The target is bacterial thioredoxin.

Target sequence: MIGGAKQSGPKAAAGVIEVNDRNFEQEVLARSTSVPVVVDFWAPWCGPCRTLGPLLERLAAEAKGAWILAKVNVDENPRLSQAFRVQSIPAVMAVQGGKIVDQFVGALPESQVRAWLKRFVPEPADSLLEAAKALESRDPEGAIGRYRLLLGEDPQNAEALFALGRLLLLRADPEGLATLKQVPASSPLYARAIAMLPLADLLAVKDQPAETELDTRYHQAARAVLAGEYGAAIDDLLAIVARDRTYHDDGARKALLALFAALGDEHPLVPAARRRLANTLF

Starting binder: EPFTPRQREIQAEHQRMMRDFKRSFDRYMERLDRRSGGNLPPEIRERKERMYRNIERAQNAMYERELRQ

Predicted structure:
């Protein structure tokens, strides 16, 4: 077969490799030391293979490189079939570290294939993000730790950079500013990340002595943010805006807008607080 | 005892897959015979037919387990 008929080129489907005697060692055994390889022994005349094959290909595409599907046609590769003692097909084998770590035979339903893959495939980044988000309110330290782990694997993950930077900023950790500035400008989160940066100016005064009544309220607002008492912080900042708009170069209004960006428009306090600010300004 | 609608769907899918499988295997064996000029070695034929039976057995077992769920 000279020139080989190919689907739009080699490995047309993402995360799928056609494997034979010549490339098995490299594409399965060696590759499996870096990422799990799922080997599918199949044949064109095998009806059940024609059901399972497309399912596995779709799941490999969904995995975005978390595992690789290696397809071995047993009619074209009798030596591999014999070496692995394939007596029925489809036969599916998970390979990690150059070793078969699990296998099944037959065209399993999708739910069972998904359950089987979870035994040895790392959780995708989206699932790690959802787990970290779920911790934010009840265990913010745990959420911070999980975001840092995720960024160790995916340093430019915009959602993780945003969420980590926001949590650190609200805690007056200087790493928060640096983290938020790493949010890619191409991300839909970029504008909100930049909008919350002025909150650092408010939080920088949290331990400084207060000379005036407005200083006292401003410092009290900073301490309220650090304590997670956002309603009290909003009340204090609005009182400053109402009394002296020019305080700290319009600093109370700037702090309010940054706090609204940090909390988000869905936060229960924000819609009413925006109306109160508008009423105070106009 | 009559099948539920879900069990009927599982049965219909299984029967369709197994019919398509038999048809595909029979066509494959016909092509193999033609390429060999009618002289396909008996041991090769037996090996292919054994693989077909193994696949059929595995799929029927999975079908029976799925009906029980």
């Amino acid at each position: 077969m000279i020139g080989g008929a190919k689907q739009s080129g080699p490995k047309a489907a993402a995360g799928v490799i056609e494997v034979n005697d010549r490339n098995f060692e490299q594409e399965v055994l060696a590759r499996s030391t870096s990422v799990p390889v799922v080997v599918d022994f199949w044949a064109p005349w095998c009806g059940p293979c024609r059901t399972l094959g497309p399912l596995l290909e779709r799941l490999a595409a969904e995995a975005k490189g978390a595992w690789i599907l290696a397809k071995v046609n047993v009619d074209e590769n009798p030596r591999l079939s014999q070496a692995f003692r394939v007596q029925s097909i489809p036969a599916v084998m998970a390979v990690q570290g150059g070793k078969i770590v699990d296998q099944f035979v037959g065209a399993l339903p999708e739910s069972q294939v998904r359950a089987w893959l979870k035994r040895f495939v790392p959780e995708p980044a989206d699932s790690l993000l959802e787990a970290a988000k779920a911790l934010e309110s009840r265990d913010p330290e745990g959420a911070i730790g999980r975001y840092r782990l995720l960024l160790g694997e995916d340093p430019q993950n915009a959602e993780a950079l945003f969420a980590l930077g926001r949590l650190l900023l609200l805690r007056a950790d200087p790493e928060g500013l640096a983290t938020l500035k790493q949010v890619p400008a191409s991300s839909p989160l970029y504008a909100r990340a930049i909008a919350m940066l002025p909150l650092a100016d408010l939080l920088a005064v949290k331990d400084q002595p207060a000379e005036t009544e407005l200083d006292t309220r401003y410092h009290q607002a900073a301490r309220a943010v650090l304590a997670g008492e956002y309603g009290a912080a909003i009340d204090d900042l609005l009182a400053i805006v109402a009394r002296d708009r020019t305080y700290h170069d319009d600093g109370a209004r700037k702090a309010l807008l940054a706090l609204f960006a940090a909390l988000g428009d869905e936060h229960p306090l924000v819609p009413a607080a925006r109306r109160r600010l508008a009423n105070t300004l106009f | 005892e009559p099948f539920t609608p879900r069990q009927r769907e599982i049965q219909a899918e299984h029967q369709r897959m197994m019919r398509d499988f038999k048809r595909s295997f029979d066509r494959y064996m016909e092509r193999l015979d033609r390429r060999s000029g009618g002289n396909l070695p008996p041991e090769i034929r037996e090996r292919k037919e054994r693989m077909y039976r193994n696949i059929e057995r595995a799929q029927n077992a999975m079908y029976e387990r799925e009906l029980r769920q």

All structures and effects of edits described here are inferred from computational predictions, not measured.

## Design 1: positions 62 and 66

Two binder edits come together, methionine 62 to alanine and glutamate 66 to leucine, both in helix 2. Met62 lies against the target's Gly106, Ala107 and Leu108, while Glu66 grazes Pro109 in the same loop.

The modelled interface improves, and this design becomes the template for further edits. Ala62 only brushes the loop, Leu66 rests on target Pro109, and binder Met17 gains contact with target Thr51. Less crowding or better nonpolar packing could be responsible, but this design cannot separate the two edits.

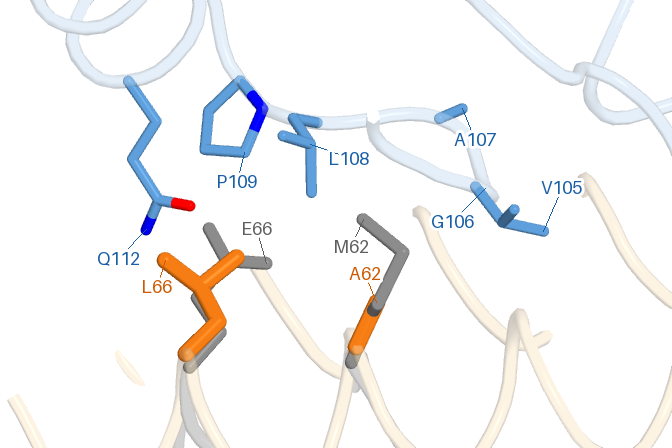
Methionine 62 to alanine and glutamate 66 to leucine beside target Gly106 to Pro109, with old side chains gray, new ones orange and target residues blue. Only one of the repeated predictions is pictured each time, with dashes for its possible hydrogen bonds; the description keeps to bonds found in a majority of the models.

## Design 2: position 21

In helix 1, the edit is phenylalanine 21 to histidine. Phe21 covers the target's Trp45, Cys46, Gly47 and Pro48.

The result is a better predicted binder and the new template. His21 keeps these contacts except Cys46 and hydrogen bonds to the Gly47 backbone. Binder Met17, Met18 and Ile55 also gain packing. A compact ring with a polar nitrogen probably suits this exposed stretch of backbone.

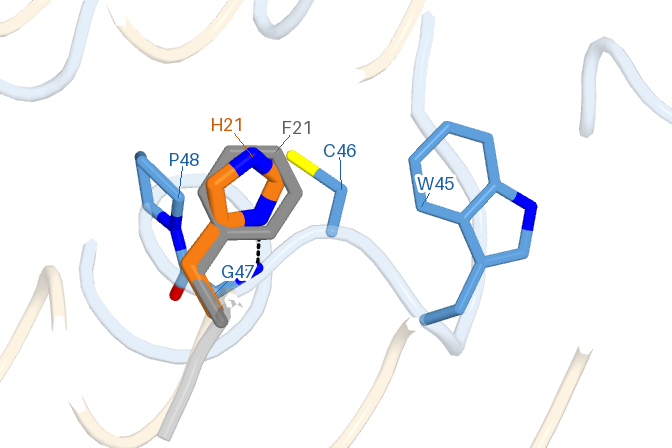
Phenylalanine 21 to histidine, with target Trp45, Cys46, Gly47 and Pro48.

## Design 3: position 66

Editing leucine 66 to isoleucine reshapes the side chain resting on target Pro109. Predicted binding is about the same, and the template keeps leucine. Ile66 meets the same proline, suggesting that branching matters little here.

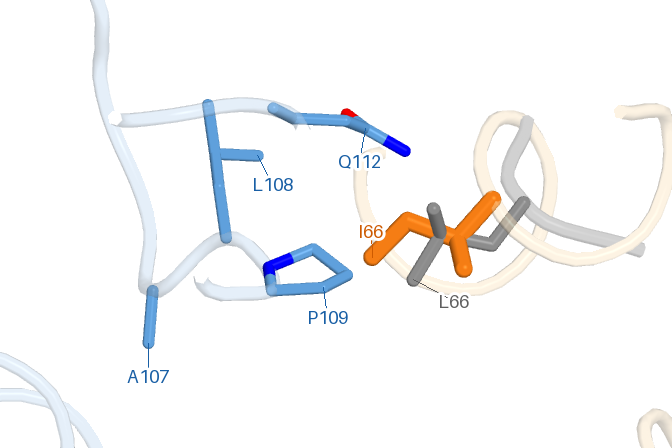
Leucine 66 to isoleucine, near target Pro109 and Gln112.

## Design 4: position 24

The edit serine 24 to alanine removes a hydroxyl from a helix 1 residue that touches target Trp45. It is computed to be neutral and is not kept. Ala24 still touches the tryptophan, so the hydroxyl appears dispensable.

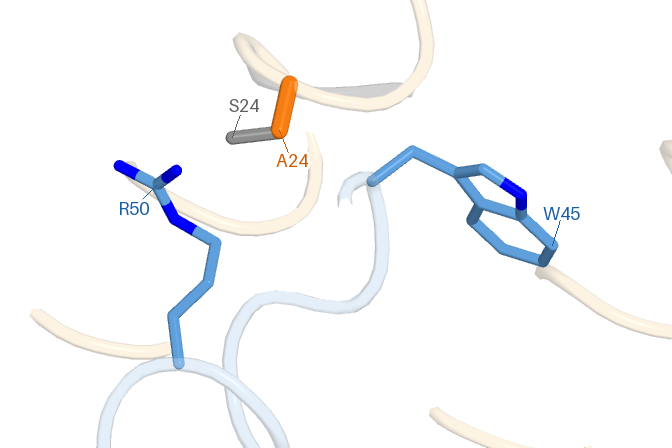
Serine 24 to alanine, with target Trp45 and Arg50.

## Design 5: positions 17 and 21

This design combines methionine 17 to glutamine with histidine 21 to tyrosine. Met17 contacts target Pro48, Thr51 and Ala107, while His21 sits against target Trp45, Gly47 and Pro48.

The pair comes out far behind in the prediction and is dropped. Gln17 has no stable contact with the target, and Tyr21 loses both Trp45 and the Gly47 hydrogen bond. The salt bridge from binder Asp20 to target Arg50 also disappears. Helix 1 seems less well seated, though either edit could be the cause.

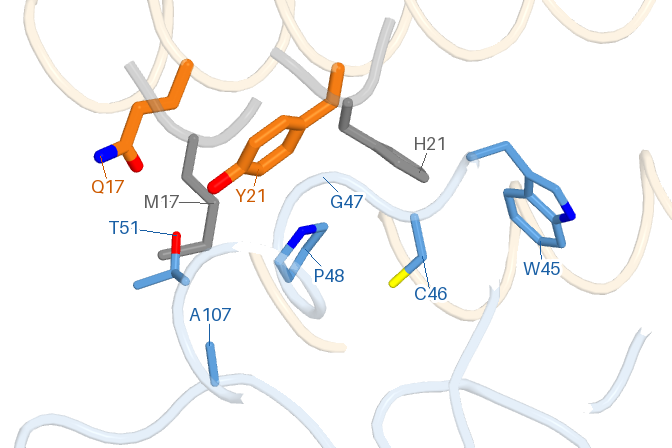
Methionine 17 to glutamine and histidine 21 to tyrosine, with target Trp45, Gly47, Pro48, Thr51 and Ala107.

## Design 6: position 65

Near the end of helix 2, arginine 65 to phenylalanine replaces a residue that just reaches target Val105. The modelled interface is about as good as before, so the template stands. Phe65 only skims target Gln112, which loses its hydrogen bond to binder Gln69. The position is probably too peripheral for a ring to bury much surface.

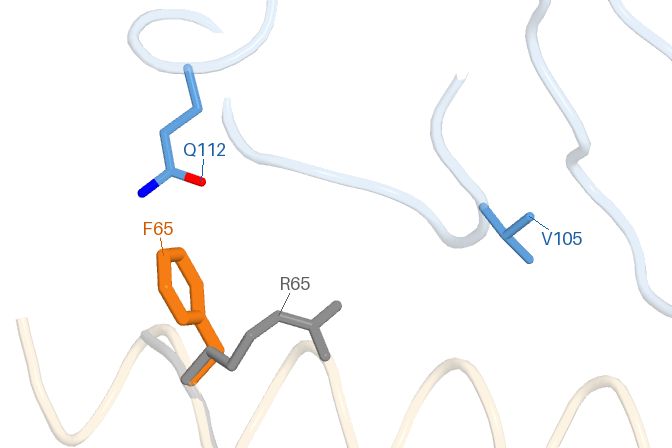
Arginine 65 to phenylalanine, with target Val105 and Gln112.

## Design 7: position 51

Changing methionine 51 to glutamate puts a charge where helix 2 meets target Trp45, Gln87 and Ser88. The design draws level in the prediction, and methionine stays.

Glu51 retains only the Trp45 packing and sits near the like charge of target Asp75. Binder Asn54 and Ile55 lose hydrogen bonds, while Ser24 gains one to target Arg50. These contacts do not readily explain the tolerance.

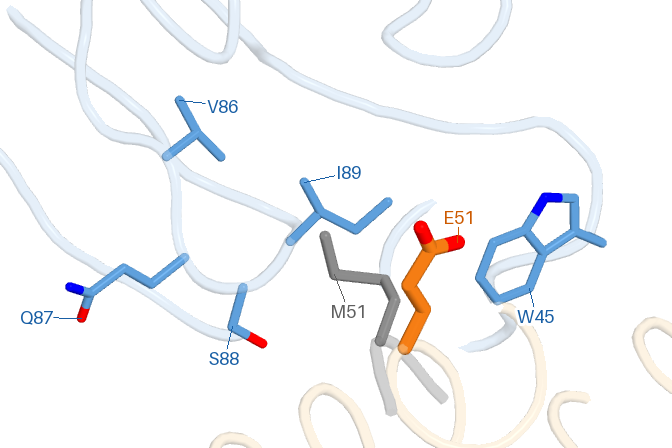
Methionine 51 to glutamate, beside target Trp45, Gln87 and Ser88.

## Design 8: position 21

Here histidine 21 to tyrosine is made alone, replacing the ring that hydrogen bonds to target Gly47. It is predicted to diminish binding sharply, and histidine is retained.

Tyr21 touches target Gly47 and Pro48 but loses the hydrogen bond and Trp45. Binder Met17, though unedited, loses its packing too. The larger ring probably fits poorly and displaces its neighbor. Tyrosine is thus enough for a loss like that of design 5, leaving the effect of Gln17 unknown.

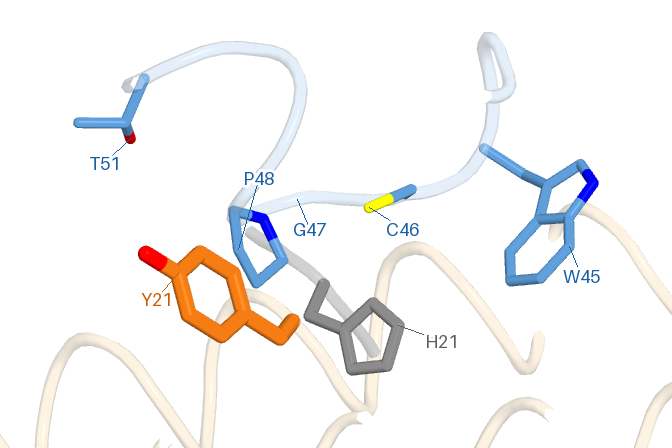
Histidine 21 to tyrosine, with target Trp45 to Pro48 and Thr51.

## Design 9: position 28

The edit is tyrosine 28 to arginine, at a helix 1 site that leans on target Trp45. This is a poorer predicted binder and is set aside.

Arg28 still meets Trp45 and forms a salt bridge with target Asp75, but binder Lys48 loses its own bridge to that residue. The backbone hydrogen bond from binder Ile55 to target Ser88 also goes. The new charge seems to displace an existing pairing instead of adding to it.

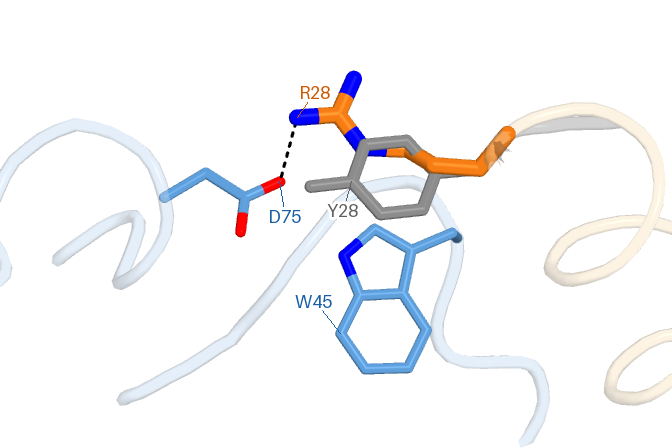
Tyrosine 28 to arginine, with target Trp45 and Asp75.

## Design 10: position 28

With tyrosine 28 to leucine, an aliphatic side chain replaces the ring beside target Trp45. Predicted binding hardly moves, and the template keeps tyrosine. Leu28 preserves the contact, which suggests that uncharged packing is sufficient and aromaticity optional.

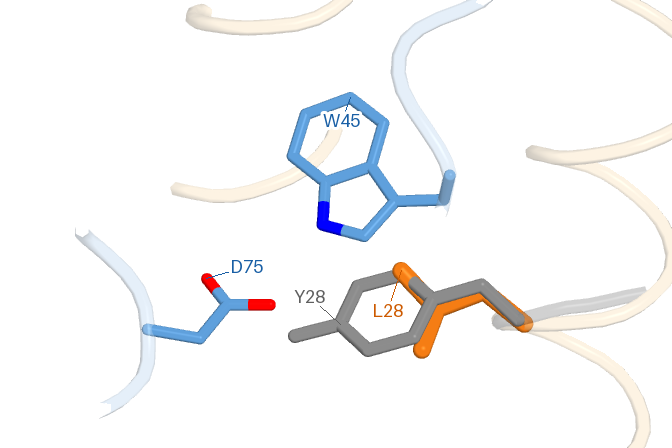
Tyrosine 28 to leucine, with target Trp45 and Asp75.

## Design 11: position 55

In the middle of helix 2, the edit is isoleucine 55 to leucine. Ile55 nestles among target Trp45, Cys46, Pro48 and Ile89, and its backbone hydrogen bonds to target Ser88.

The edit is computed to be strongly unfavorable and is discarded. The binder can no longer be placed reliably on the target, so no new contacts can be described. Because the two residues are isomers, shape is the likely issue.

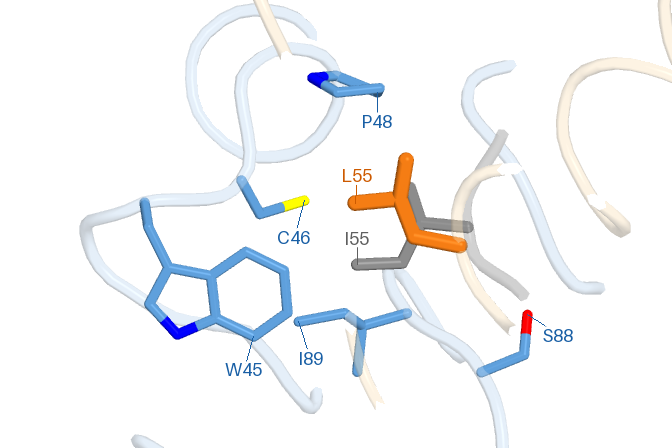
Isoleucine 55 to leucine, with target Trp45, Cys46, Pro48, Ser88 and Ile89.

## Design 12: position 54

Editing asparagine 54 to alanine trims a helix 2 residue that contacts target Ser88 and hydrogen bonds to the backbone of target Gln87. The prediction shows no clear change, and asparagine remains. Ala54 keeps only its backbone hydrogen bond to Ser88. The amide may add little because water can satisfy the same groups.

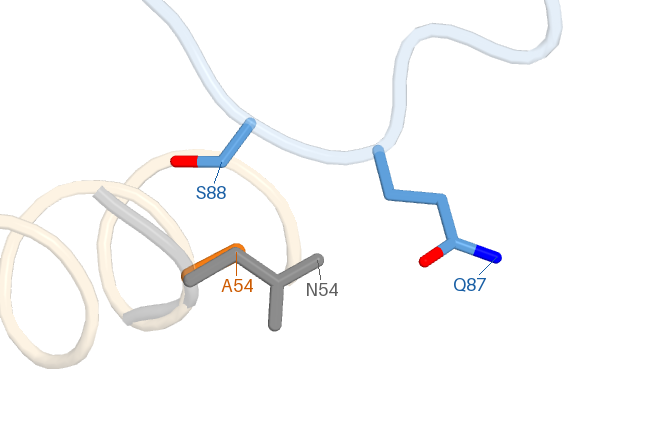
Asparagine 54 to alanine, beside target Gln87 and Ser88.

## Design 13: position 66

The edit leucine 66 to glutamate restores the starting residue at the contact with target Pro109. It is computed to be roughly neutral, leaving the template as it is.

Glu66 now packs against the proline too, although binder Gln59 loses contact with target Gly106. This tolerance suggests that the gain in design 1 owes more to Ala62, an edit never made alone.

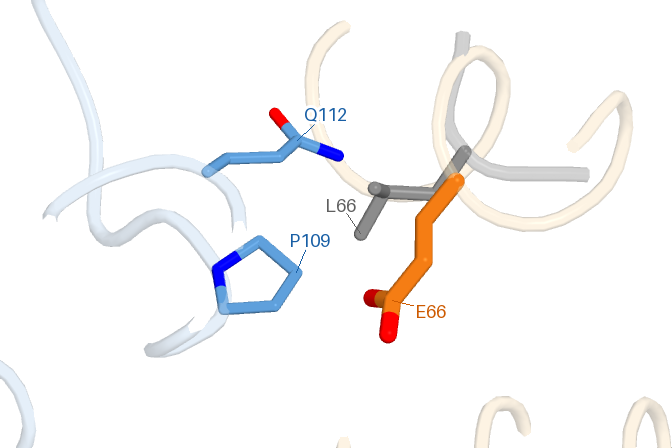
Leucine 66 to glutamate, with target Pro109 and Gln112.

## Design 14: position 21

Changing histidine 21 to leucine removes the polar ring lying against target Trp45, Gly47 and Pro48. The modelled interface deteriorates greatly, so histidine stays.

Leu21 touches target Trp45 and Cys46 but leaves Gly47 and Pro48, and binder Met17, Met18 and Ile55 lose the packing gained in design 2. Leucine offers neither a flat face nor a side-chain hydrogen bond, and both may matter.

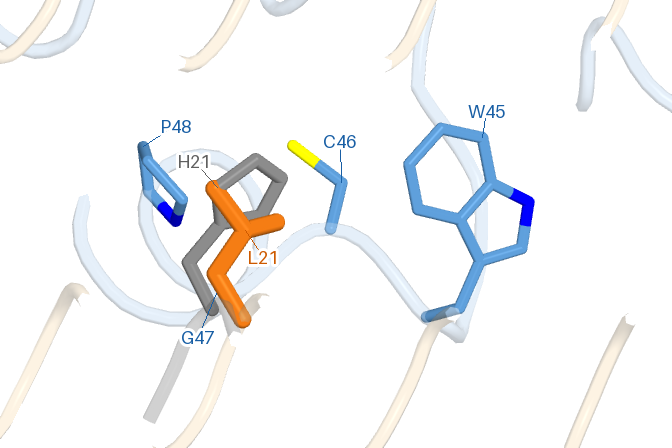
Histidine 21 to leucine, with target Trp45, Cys46, Gly47 and Pro48.

## Design 15: positions 55 and 59

This design pairs isoleucine 55 to valine with glutamine 59 to valine. Ile55 contacts target Trp45, Cys46, Pro48 and Ile89. Gln59 spans target Pro48, Gly106 and Ala107, hydrogen bonding to the Ala107 backbone.

It is a much poorer predicted binder, and neither edit is kept. Val55 holds only Pro48 and Ile89, Val59 only Pro48, and contacts along helix 1 rearrange. The shorter side chains probably lack reach, but their shares of the loss are unknown.

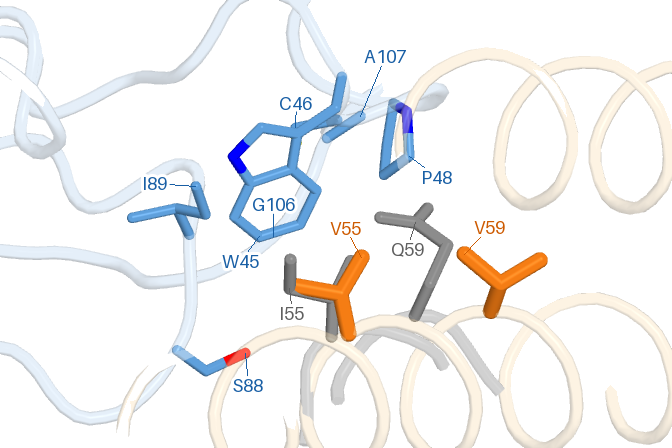
Isoleucine 55 to valine and glutamine 59 to valine, with target Trp45, Pro48, Ile89 and Ala107.

## Design 16: position 55

The edit isoleucine 55 to aspartate brings a charge to the site bordered by target Trp45, Cys46, Pro48 and Ile89. The design comes out behind in the prediction and is not adopted.

Asp55 gives up the first three of these, lies against target Ser88 and Ile89, and hydrogen bonds to the Ile89 backbone. That bond may partly offset the lost nonpolar packing, which could be why aspartate costs less than leucine.

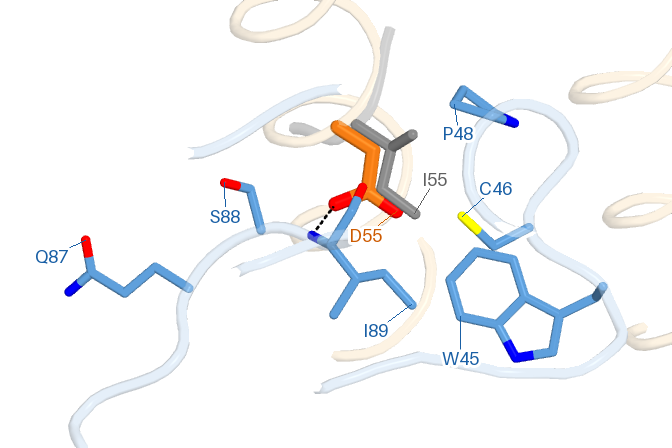
Isoleucine 55 to aspartate, with target Trp45, Pro48, Ser88 and Ile89.

## What the predictions favor

The best overall is design 2, a far better predicted binder than the start, with a confidently modelled interface. It carries phenylalanine 21 to histidine, methionine 62 to alanine and glutamate 66 to leucine.

Final binder: EPFTPRQREIQAEHQRMMRDHKRSFDRYMERLDRRSGGNLPPEIRERKERMYRNIERAQNAAYERLLRQ

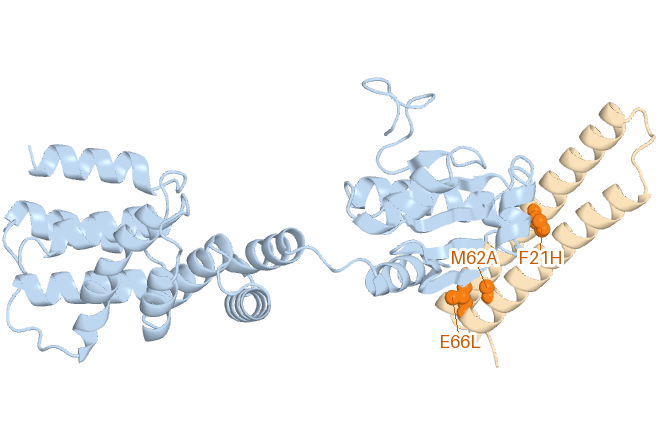
The final complex, with the target pale blue, the binder pale orange and side chains that differ from the start as orange spheres.

The predictions favor a close fit around the target's Trp45 to Pro48 segment and Ile89. Binder positions 21 and 55 carry this interface most clearly. Histidine is preferred at 21, where it combines a compact ring with a hydrogen bond to the target backbone, and isoleucine at 55, where nonpolar character alone is not enough. Position 28 favors an uncharged packing residue, tyrosine or leucine, that leaves binder Lys48 paired with target Asp75. Keeping Met17, Gln59 and a small residue at 62 is reasonable, though that evidence comes from paired edits.

Binder positions 24, 51, 54, 65 and 66 tolerate the substitutions tried. The choices to avoid, by these predictions, are tyrosine or leucine at 21, arginine at 28, leucine or aspartate at 55, and valines at both 55 and 59.